# Reading a nanobody interface with the UV-B-induced protein At3g17800

The starting design is a nanobody that sits across a loop and neighbouring helices of its target, the chloroplastic UV-B-induced protein At3g17800 from Arabidopsis thaliana.

Target sequence: ASSASNDASSGSSPKPIAPLQLQSPAGQFLSQILVSHPHLVPAAVEQQLEQLQTDRDSQGQNKDSASVPGTDIVLYRRIAELKENERRRTLEEILYALVVQKFMEANVSLVPSVSPSSDPSGRVDTWPTKVEKLERLHSPEMYEMIHNHLALILGSRMGDLNSVAQISKLRVGQVYAASVMYGYFLKRVDQRFQLEKTMKILPGGSDESKTSVEQAEGTATYQAAVSSHPEVGAFAGGVSAKGFGSEIKPSRLRSYVMSFDAETLQRYATIRSREAVGIIEKHTEALFGKPEIVITPEGTVDSSKDEQIKISFGGMKRLVLEAVTFGSFLWDVESHVDARYHFVLN

Starting nanobody: QVQLVESGGGVVQPGRSLRLSCAASGFEFKSYTMGWYRQAPGKQRELVASGSWSGGATKYADSVQGRFTISRDNSKNTMYLQMNSLKPEDTAVYYCATIYKSPWLKDMDHWGQGTQVTVSS

Here is the predicted structure of the unmutated complex.
């Protein structure tokens, strides 16, 4: 008797390549190509971007026609709004498909969901804990910042990744989203740093190996980049630069970012496009679900319906590294599309 | 363009009821935690009720608990406030507003223009 083997058609649906399911006609088309012929995704995206440009040019001509006396200006405006919303959704899904394709090129599988598995442990982290591929995707200077970000989140458990925590799913999702935004910011800063380093115009002291890690203010710029997300430290009970010895490493990008004025720092910390913001939200929601939260009359968040999950510190590390990498790729993809298409920015 | 348009306000006698509506457009309404606020003459604006994106979770100010009910219809992009057993103290301009789009990302608050509710004999 031959042993049974699972083929691609066995009793479960195909495993999704990414947590977010694309809804637009373009997104569904790109999703099929991502599965079947991922090397064709760039060409398919170019075709979709050309169609979007043609549609936008046609809409501009229709606005001119709508100004002609005797036309129904209210109807034309409503139609234009619907077309604009469709274009925005299509752009969002193009960006997402390109990010997913970059993960496929890197041979890194995205986590498909964060939910309890049939695993007897009840842990949500059934994904591989080896992270070397993710770590190698970043410049040395960017990785210095990522390491310190991980030290902030994981705390003393940086060296004990097998430990399991029971923690709010909402808090893990908040850390994930904050890490995506941080990766976006870091990539943007690192590109500027690398350019200025190559052109030998770095601010004085920025290329020194000595950092401000030992100074009380040495962590201020790092925390300013994530200050809108105080939950970053909540997973491990917080981290102090003094409390963990060698876990906080010297960082050249931190020194460089300390040279930014407040206006420049805020600009770099802001996600450039509505489409990129939308993808961060939808991707995070696809992973963690959509929590039922309200605010009290006193202004506090009520999250009493929030789910608890079990996750290892190694699983958490893998999620955070994925999140940072996702944000980094999102910056690259957004910049590439904008240079070619010029969509509306934040 | 993001718009929140309140309606259903008016002048009523104490003990009567009103139902306020908030029509939303220009954003993904179904994704937001929403709220009703009110501002009486000479007072600060206060949160009256909040409701989660699905309507599955709600909170109320103590002064309206049991009398007011927030609800929403995501298919119509509309939020409601049913105000029963109205008192003269409920006299205020009532505003609908966004509170949270998502706990993941902060977003700008959006406010309606308000609708007047006057409870007098």
């Amino acid at each position: 008797a031959s042993s049974a083997s699972n083929d691609a058609s066995s009793g479960s649906s195909p495993k999704p390549i990414a947590p977010l399911q694309l809804q637009s006609p373009a997104g569904q088309f790109l999703s099929q190509i991502l599965v079947s012929h991922p090397h064709l995704v760039p060409a398919a995206v170019e075709q979709q971007l050309e169609q979007l440009q043609t549609d936008r040019d046609s809409q501009g001509q229709n606005k001119d026609s709508a100004s002609v006396p005797g036309t129904d200006i209210v109807l034309y405006r409503r139609i234009a709004e619907l077309k604009e919303n469709e274009r925005r959704r299509t752009l969002e899904e193009i960006l997402y498909a390109l990010v997913v394709q970059k993960f496929m090129e890197a041979n890194v599988s995205l986590v498909p969901s964060v939910s309890p598995s049939s695993d007897p442990s009840g842990r949500v982290d059934t994904w591989p804990t080896k992270v070397e591929k993710l770590e190698r995707l970043h410049s040395p200077e960017m990785y210095e910042m990522i390491h310190n970000h991980l030290a902030l989140i994981l705390g003393s458990r940086m060296g004990d990744l097998n430990s399991v925590a029971q923690i709010s799913k909402l808090r893990v999702g908040q850390v994930y989203a904050a890490s995506v935004m941080y990766g976006y910011f870091l990539k943007r800063v690192d590109q500027r740093f690398q350019l200025e380093k190559t052109m030998k115009i770095l601010p004085g002291g920025s290329d020194e190996s000595k950092t401000s890690v030992e100074q009380a203010e040495g962590t201020a710029t790092y925390q300013a980049a994530v200050s809108s997300h105080p939950e970053v430290g909540a997973f491990a009970g917080g981290v102090s630069a003094k409390g963990f010895g060698s876990e906080i490493k010297p960082s050249r990008l931190r020194s460089y970012v300390m040279s930014f004025d407040a206006e420049t720092l805020q600009r770099y910390a802001t996600i450039r496009s509505r489409e990129a913001v939308g993808i961060i939200e939808k991707h995070t929601e696809a992973l963690f679900g959509k929590p039922e939260i309200v605010i009290t009359p006193e202004g506090t968040v009520d999250s009493s319906k929030d789910e608890q999950i079990k996750i290892s510190f190694g699983g958490m590390k893998r999620l955070v590294l994925e999140a940072v990498t996702f944000g980094s790729f999102l910056w690259d993809v957004e910049s590439h599309v904008d240079a070619r298409y010029h969509f509306v920015l934040n | 363009q993001v718009q929140l348009v309140e309606s259903g306000g008016g002048v009523v006698q104490p003990g009567r009821s009103l139902r306020l509506s908030c029509a939303a457009s220009g954003f993904e309404f179904k994704s937001y935690t929403m709220g009703w606020y009110r501002q009486a003459p000479g007072k600060q604006r206060e949160l009256v009720a909040s409701g989660s994106w699905s309507g599955g979770a709600t909170k109320y100010a103590d002064s309206v608990q049991g009398r007011f009910t927030i609800s929403r219809d995501n298919s119509k992009n509309t939020m409601y406030l049913q105000m029963n057993s109205l008192k003269p103290e409920d006299t205020a301009v009532y505003y609908c507003a966004t509170i949270y789009k998502s706990p993941w990302l902060k977003d700008m608050d959006h406010w309606g223009q308000g609708t007047q509710v006057t409870v007098s004999s």

Numbering is sequential along each chain, with no antibody scheme. Every structure and outcome here is computed rather than measured, so real binding may differ.

The binder's CDR2 lies along the target loop, where its Ser52 and Ser54 hydrogen-bond to target Glu292 and its Lys59 pairs with target Asp302. CDR3 faces the helices, placing binder Lys101 beside target Glu281 and binder Trp104 among target residues including Leu170 and Phe288. Each variant is made from, and compared with, the incumbent, the best design so far.

## Lys101 to Ser

Is Lys101 to Ser in CDR3 an upgrade? No, it is predicted to be a large downgrade. Lysine rests against target Glu281 and forms a salt bridge with it, whereas the serine variant cannot be placed reliably. A short, neutral side chain presumably cannot replace that pairing. Lys101 stays.

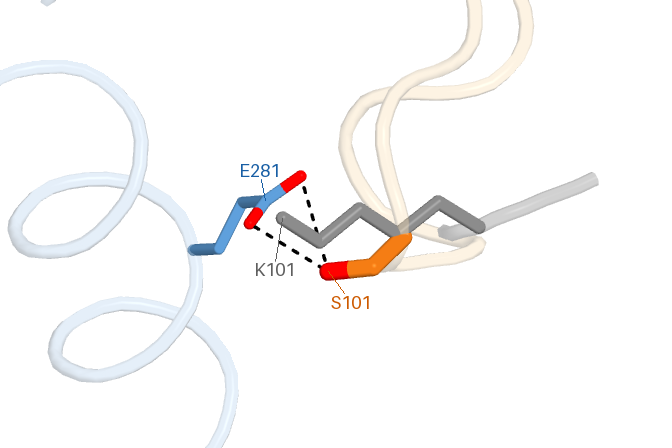
Lys101 to Ser beside target Glu281, with the old side chain gray, the new one orange and target residues blue. Only one of the repeated predictions is pictured each time, with dashes for its possible hydrogen bonds; the discussion ignores those that don't recur across predictions.

## Lys106 to Leu

Does Lys106 to Leu in CDR3 make a better binder than the incumbent? No, the predictions put them on par. Lysine only grazes target Ser228, and leucine only grazes target Ile295 and Val301. Some contacts rearrange elsewhere, but this position seems peripheral, and the starting design remains the incumbent.

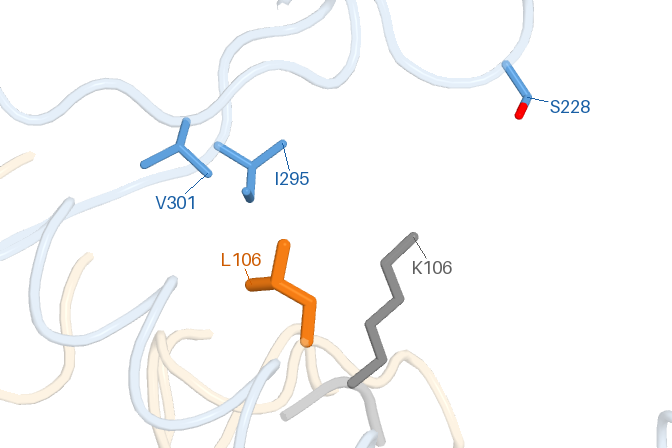
Lys106 to Leu, with target Ser228, Ile295 and Val301.

## Lys101 to Arg

After Lys101 to Arg, how well does the nanobody bind? Far better than before, by prediction. Arginine keeps the salt bridge to target Glu281 while its packing moves to target Val277. Nearby, binder Trp104 gains a hydrogen bond to the backbone of target Gly289. The longer reach and broader charged tip may let CDR3 settle more comfortably against the helix. Arg101 is carried forward.

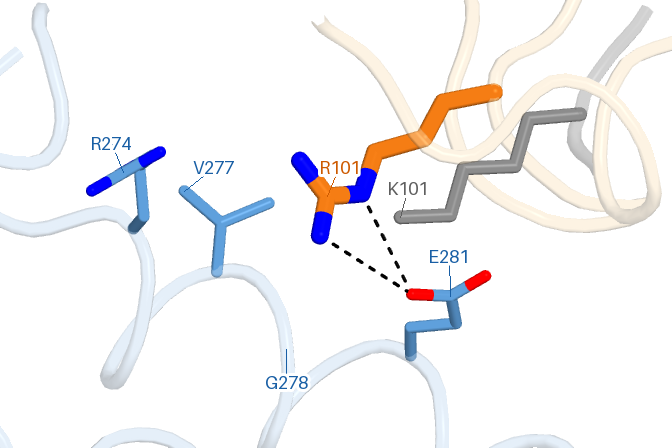
Lys101 to Arg, with target Arg274, Val277, Gly278 and Glu281.

## Ala57 to His

Would Ala57 to His in CDR2 hurt the binder's grip? No, predicted binding holds steady. Alanine touches only target Glu292. Histidine also reaches target Val294, Ser303 and Ser304, and hydrogen-bonds to Asp302 and the Ser304 backbone. The added contacts bring no clear benefit, for reasons they do not reveal. Ala57 stays.

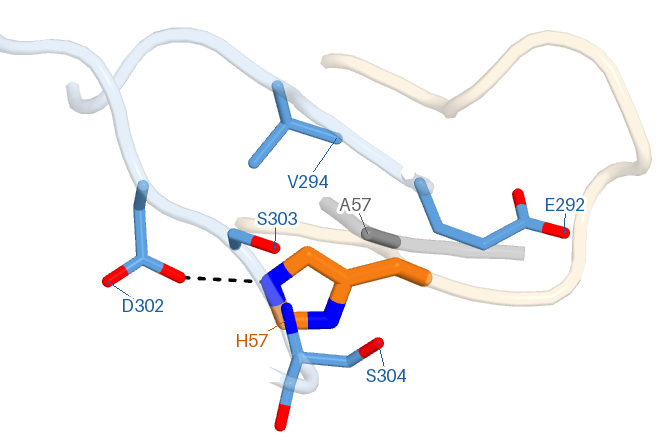
Ala57 to His, with target Glu292, Val294, Asp302, Ser303 and Ser304.

## Ser54 to Ala

Is Ser54 to Ala in CDR2 an upgrade? No, the prediction is a steep downgrade. Alanine lacks the hydroxyl that bonds to target Glu292, and no dependable binding arrangement emerges. That small polar group probably helps hold CDR2 on the target loop. The incumbent keeps Ser54.

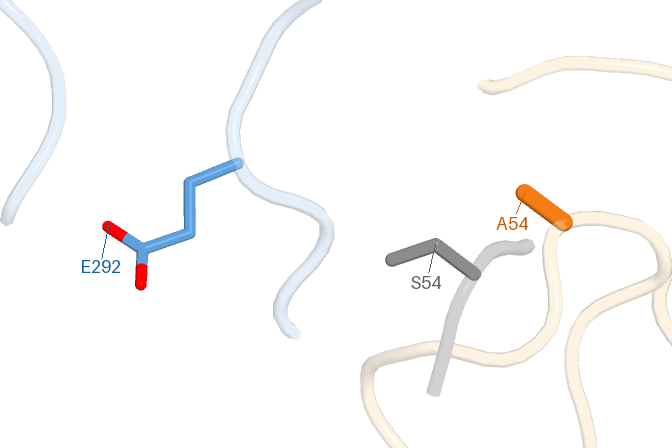
Ser54 to Ala beside target Glu292.

## Ala57 to Gln

Does the Ala57 to Gln variant bind better than the incumbent? No, it is probably the poorer binder, though the prediction leaves some doubt. Glutamine leans on target Glu292 just as alanine does, so the contacts offer little explanation. Perhaps its flexible amide carries a cost when it finds no partner. Alanine remains.

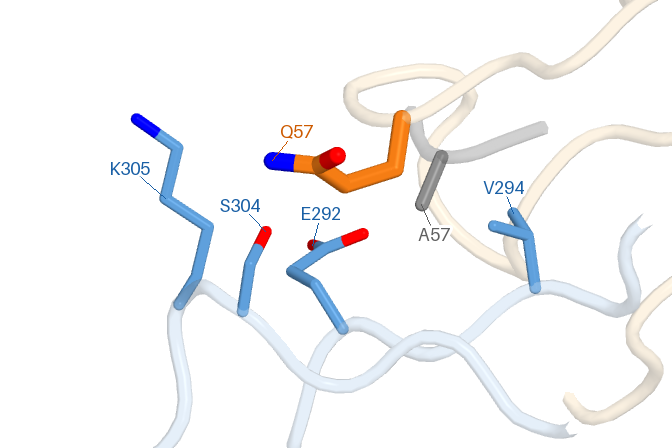
Ala57 to Gln, with target Glu292, Val294, Ser304 and Lys305.

## Trp104 to Asn

How well does the nanobody bind after Trp104 to Asn in CDR3? It is expected to bind far less well. Tryptophan nestles among target Leu170, Gly173, Gln174, Thr284, Glu285, Phe288 and Pro291, and bonds to the Gly289 backbone. With asparagine, the binder's placement becomes uncertain, plausibly because a small amide cannot fill a pocket suited to an aromatic ring. The replacement is dropped.

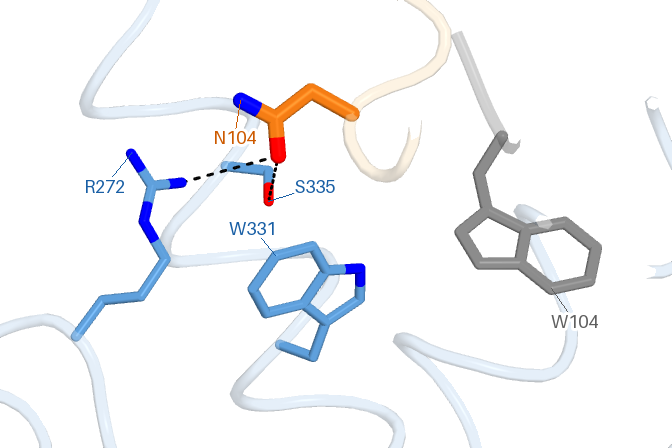
Trp104 to Asn, with the old binder laid onto the new pose and target Arg272, Trp331 and Ser335 drawn.

## Ala57 to Arg

Would Ala57 to Arg weaken the grip? No, it slightly improves predicted binding. Arginine keeps alanine's contact with target Glu292 and hydrogen-bonds to that residue's backbone. It also lies against target Val294 and Lys305 and forms a salt bridge with Asp302. Neither histidine nor glutamine makes that charge pair, which may explain the modest edge. Arg57 joins Arg101 in the incumbent.

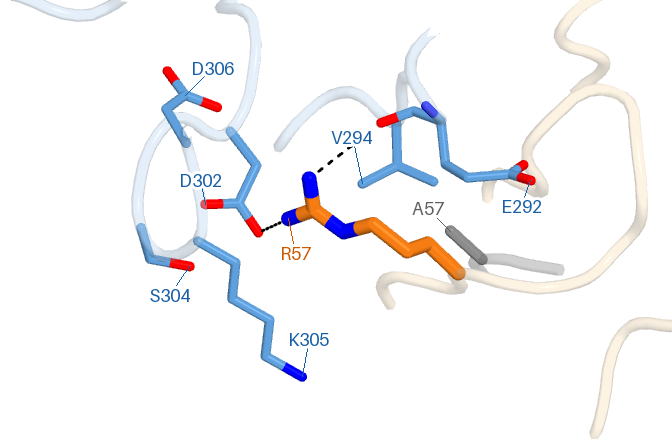
Ala57 to Arg, with target Glu292, Val294, Asp302, Ser304, Lys305 and Asp306.

## Lys59 to Asn and Trp104 to Tyr

Is Lys59 to Asn together with Trp104 to Tyr an upgrade? Yes, a predicted upgrade. In CDR2, asparagine trades the salt bridge with target Asp302 for a hydrogen bond, staying against target Val294 and Ile295 but leaving Thr296.

In CDR3, tyrosine keeps tryptophan's neighbours and its bond to the target Gly289 backbone, and adds another to the Phe288 backbone. A ring bearing a hydroxyl plausibly suits a pocket edged with backbone groups, but neither replacement is tested alone, so neither can claim the gain. Both are carried forward.

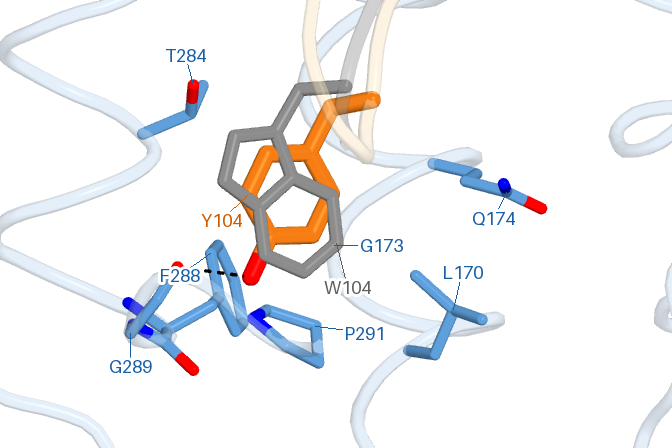
Trp104 to Tyr, with target Leu170, Gly173, Gln174, Thr284, Phe288, Gly289 and Pro291.

## Ser52 to Met and Asn59 to Lys

Do Ser52 to Met and Asn59 to Lys, both in CDR2, make a better binder? No, a far poorer one in the prediction. In the incumbent, Ser52 hydrogen-bonds to target Glu292 and Asn59 to target Asp302, while the variant finds no convincing fit. Methionine is bulkier than serine and has no hydroxyl, and Lys59 is tolerated in earlier designs, but this pair does not separate their effects. Neither is kept.

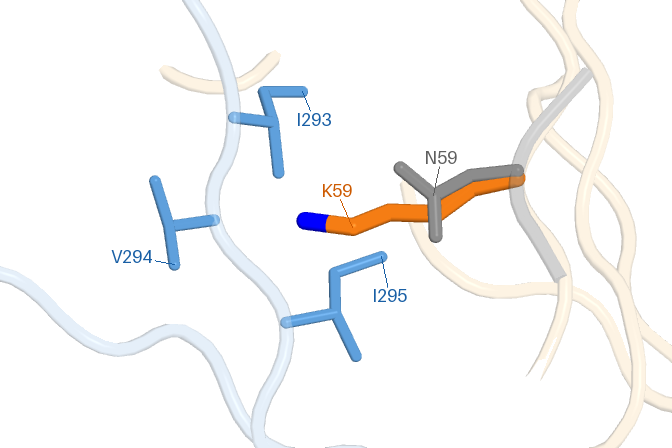
Asn59 to Lys, with the old binder laid onto the new pose and target Ile293, Val294 and Ile295 drawn.

## Ser54 to His

After Ser54 to His, how well does the nanobody bind? Far less well, according to the prediction. Histidine still hydrogen-bonds to target Glu292 and even presses against it. However, binder Trp53 loses its bond to the target Pro291 backbone, and binder Thr33 no longer packs against target Ile293. Taken with the alanine variant, this suggests that position 54 needs both a hydrogen bond and a small side chain. Serine stays.

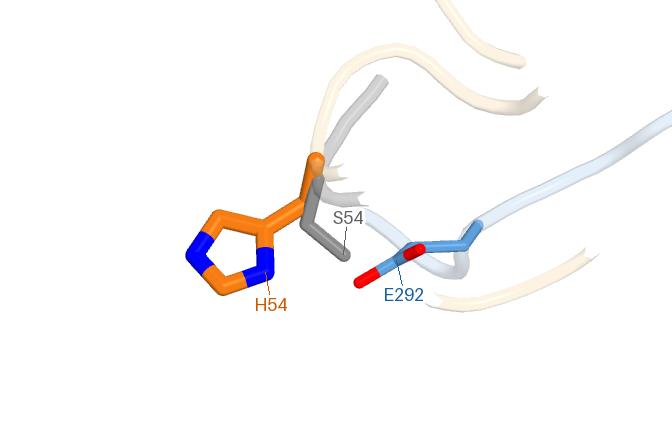
Ser54 to His beside target Glu292.

## Ser54 to Ile and Asn59 to Lys

Would Ser54 to Ile with Asn59 to Lys hurt the grip? Yes, predicted binding weakens sharply. The outgoing residues bond to target Glu292 and Asp302, and without them the binder has no trustworthy placement. A branched, nonpolar isoleucine seems a poor partner for glutamate, although lysine may share the blame. The incumbent stands.

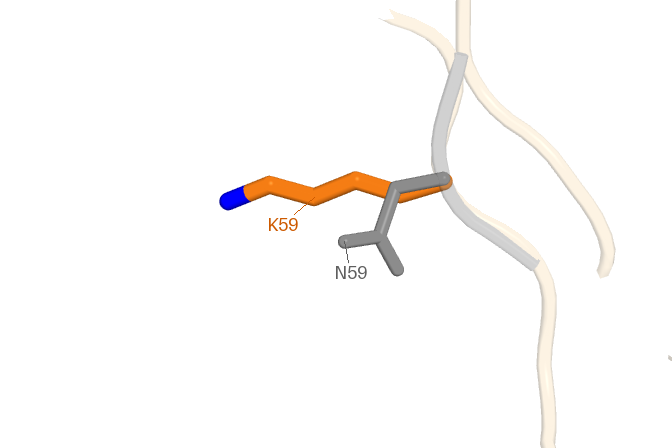
Asn59 to Lys, with the old binder laid onto the new pose and no target residue near enough to draw.

## Ser31 to Trp and Ser54 to Tyr

Is Ser31 to Trp with Ser54 to Tyr an upgrade? No, it is computed to be a large downgrade. Ser31 in CDR1 merely brushes target Lys290, while Ser54 bonds to target Glu292. With both rings present, it is unclear where the binder sits. Crowding at position 54 would fit the histidine result, but tryptophan's part is unknown. Both serines remain.

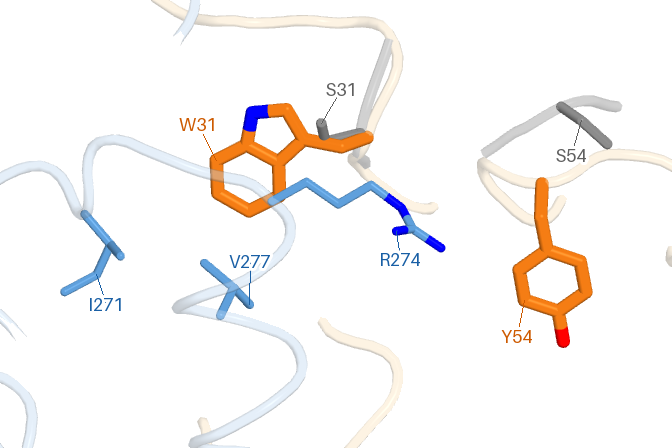
Ser31 to Trp and Ser54 to Tyr, with the old binder laid onto the new pose and target Ile271, Arg274 and Val277 drawn.

## Ser52 to Arg and Ser54 to His

Does Ser52 to Arg with Ser54 to His beat the incumbent? No, it is modelled as a much poorer binder. Both serines' hydrogen bonds to target Glu292 disappear: arginine only skims target Ile293, and histidine has no consistent partner. The binder shifts, and its Thr33 and Leu47 lose their hold on target Ile293 and Ile295, respectively. A positive charge near glutamate apparently cannot make up for a poor fit. Neither replacement is kept.

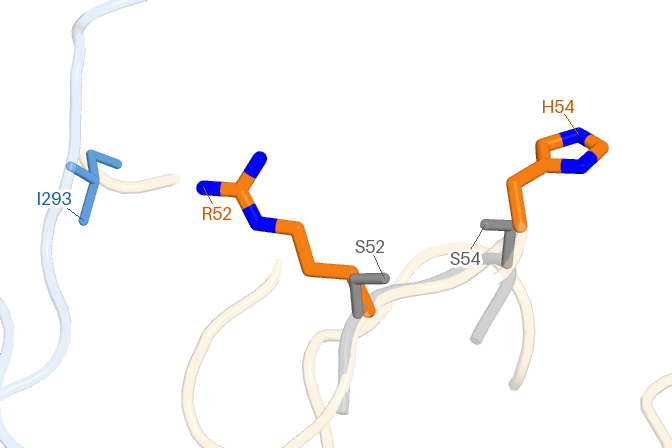
Ser52 to Arg and Ser54 to His, with the old binder laid onto the new pose and target Ile293 drawn.

## What this target wants

The best design in the series carries Ala57 to Arg, Lys59 to Asn, Lys101 to Arg and Trp104 to Tyr, and is predicted to bind far better than the start.

Final nanobody: QVQLVESGGGVVQPGRSLRLSCAASGFEFKSYTMGWYRQAPGKQRELVASGSWSGGRTNYADSVQGRFTISRDNSKNTMYLQMNSLKPEDTAVYYCATIYRSPYLKDMDHWGQGTQVTVSS

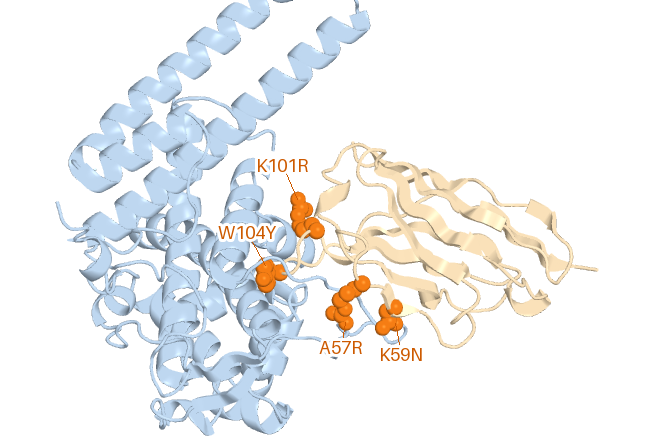
The final complex, with the target pale blue, the binder pale orange and the side chains that differ from the start as orange spheres.

Against the helices, the predictions favor a long, positive side chain at binder position 101, preferably arginine, to meet target Glu281. They also favor an aromatic ring at 104, beside target Phe288, with Tyr104 and Asn59 preferred as a pair.

Along the loop, they favor small, hydroxyl-bearing serines at binder positions 52 and 54 facing target Glu292, with firmer evidence for 54. Arginine at 57 helps slightly, perhaps by reaching target Asp302. Binder Thr33, Ser50 and Trp53 bond to the loop's backbone, while Leu47, Ile99 and Tyr100 cover its nonpolar side chains, though none of these is varied.

The predictions argue against small, neutral polar residues at binder position 101 or 104, against removing the hydroxyl at 54, and against bulk in place of the serines that hold target Glu292.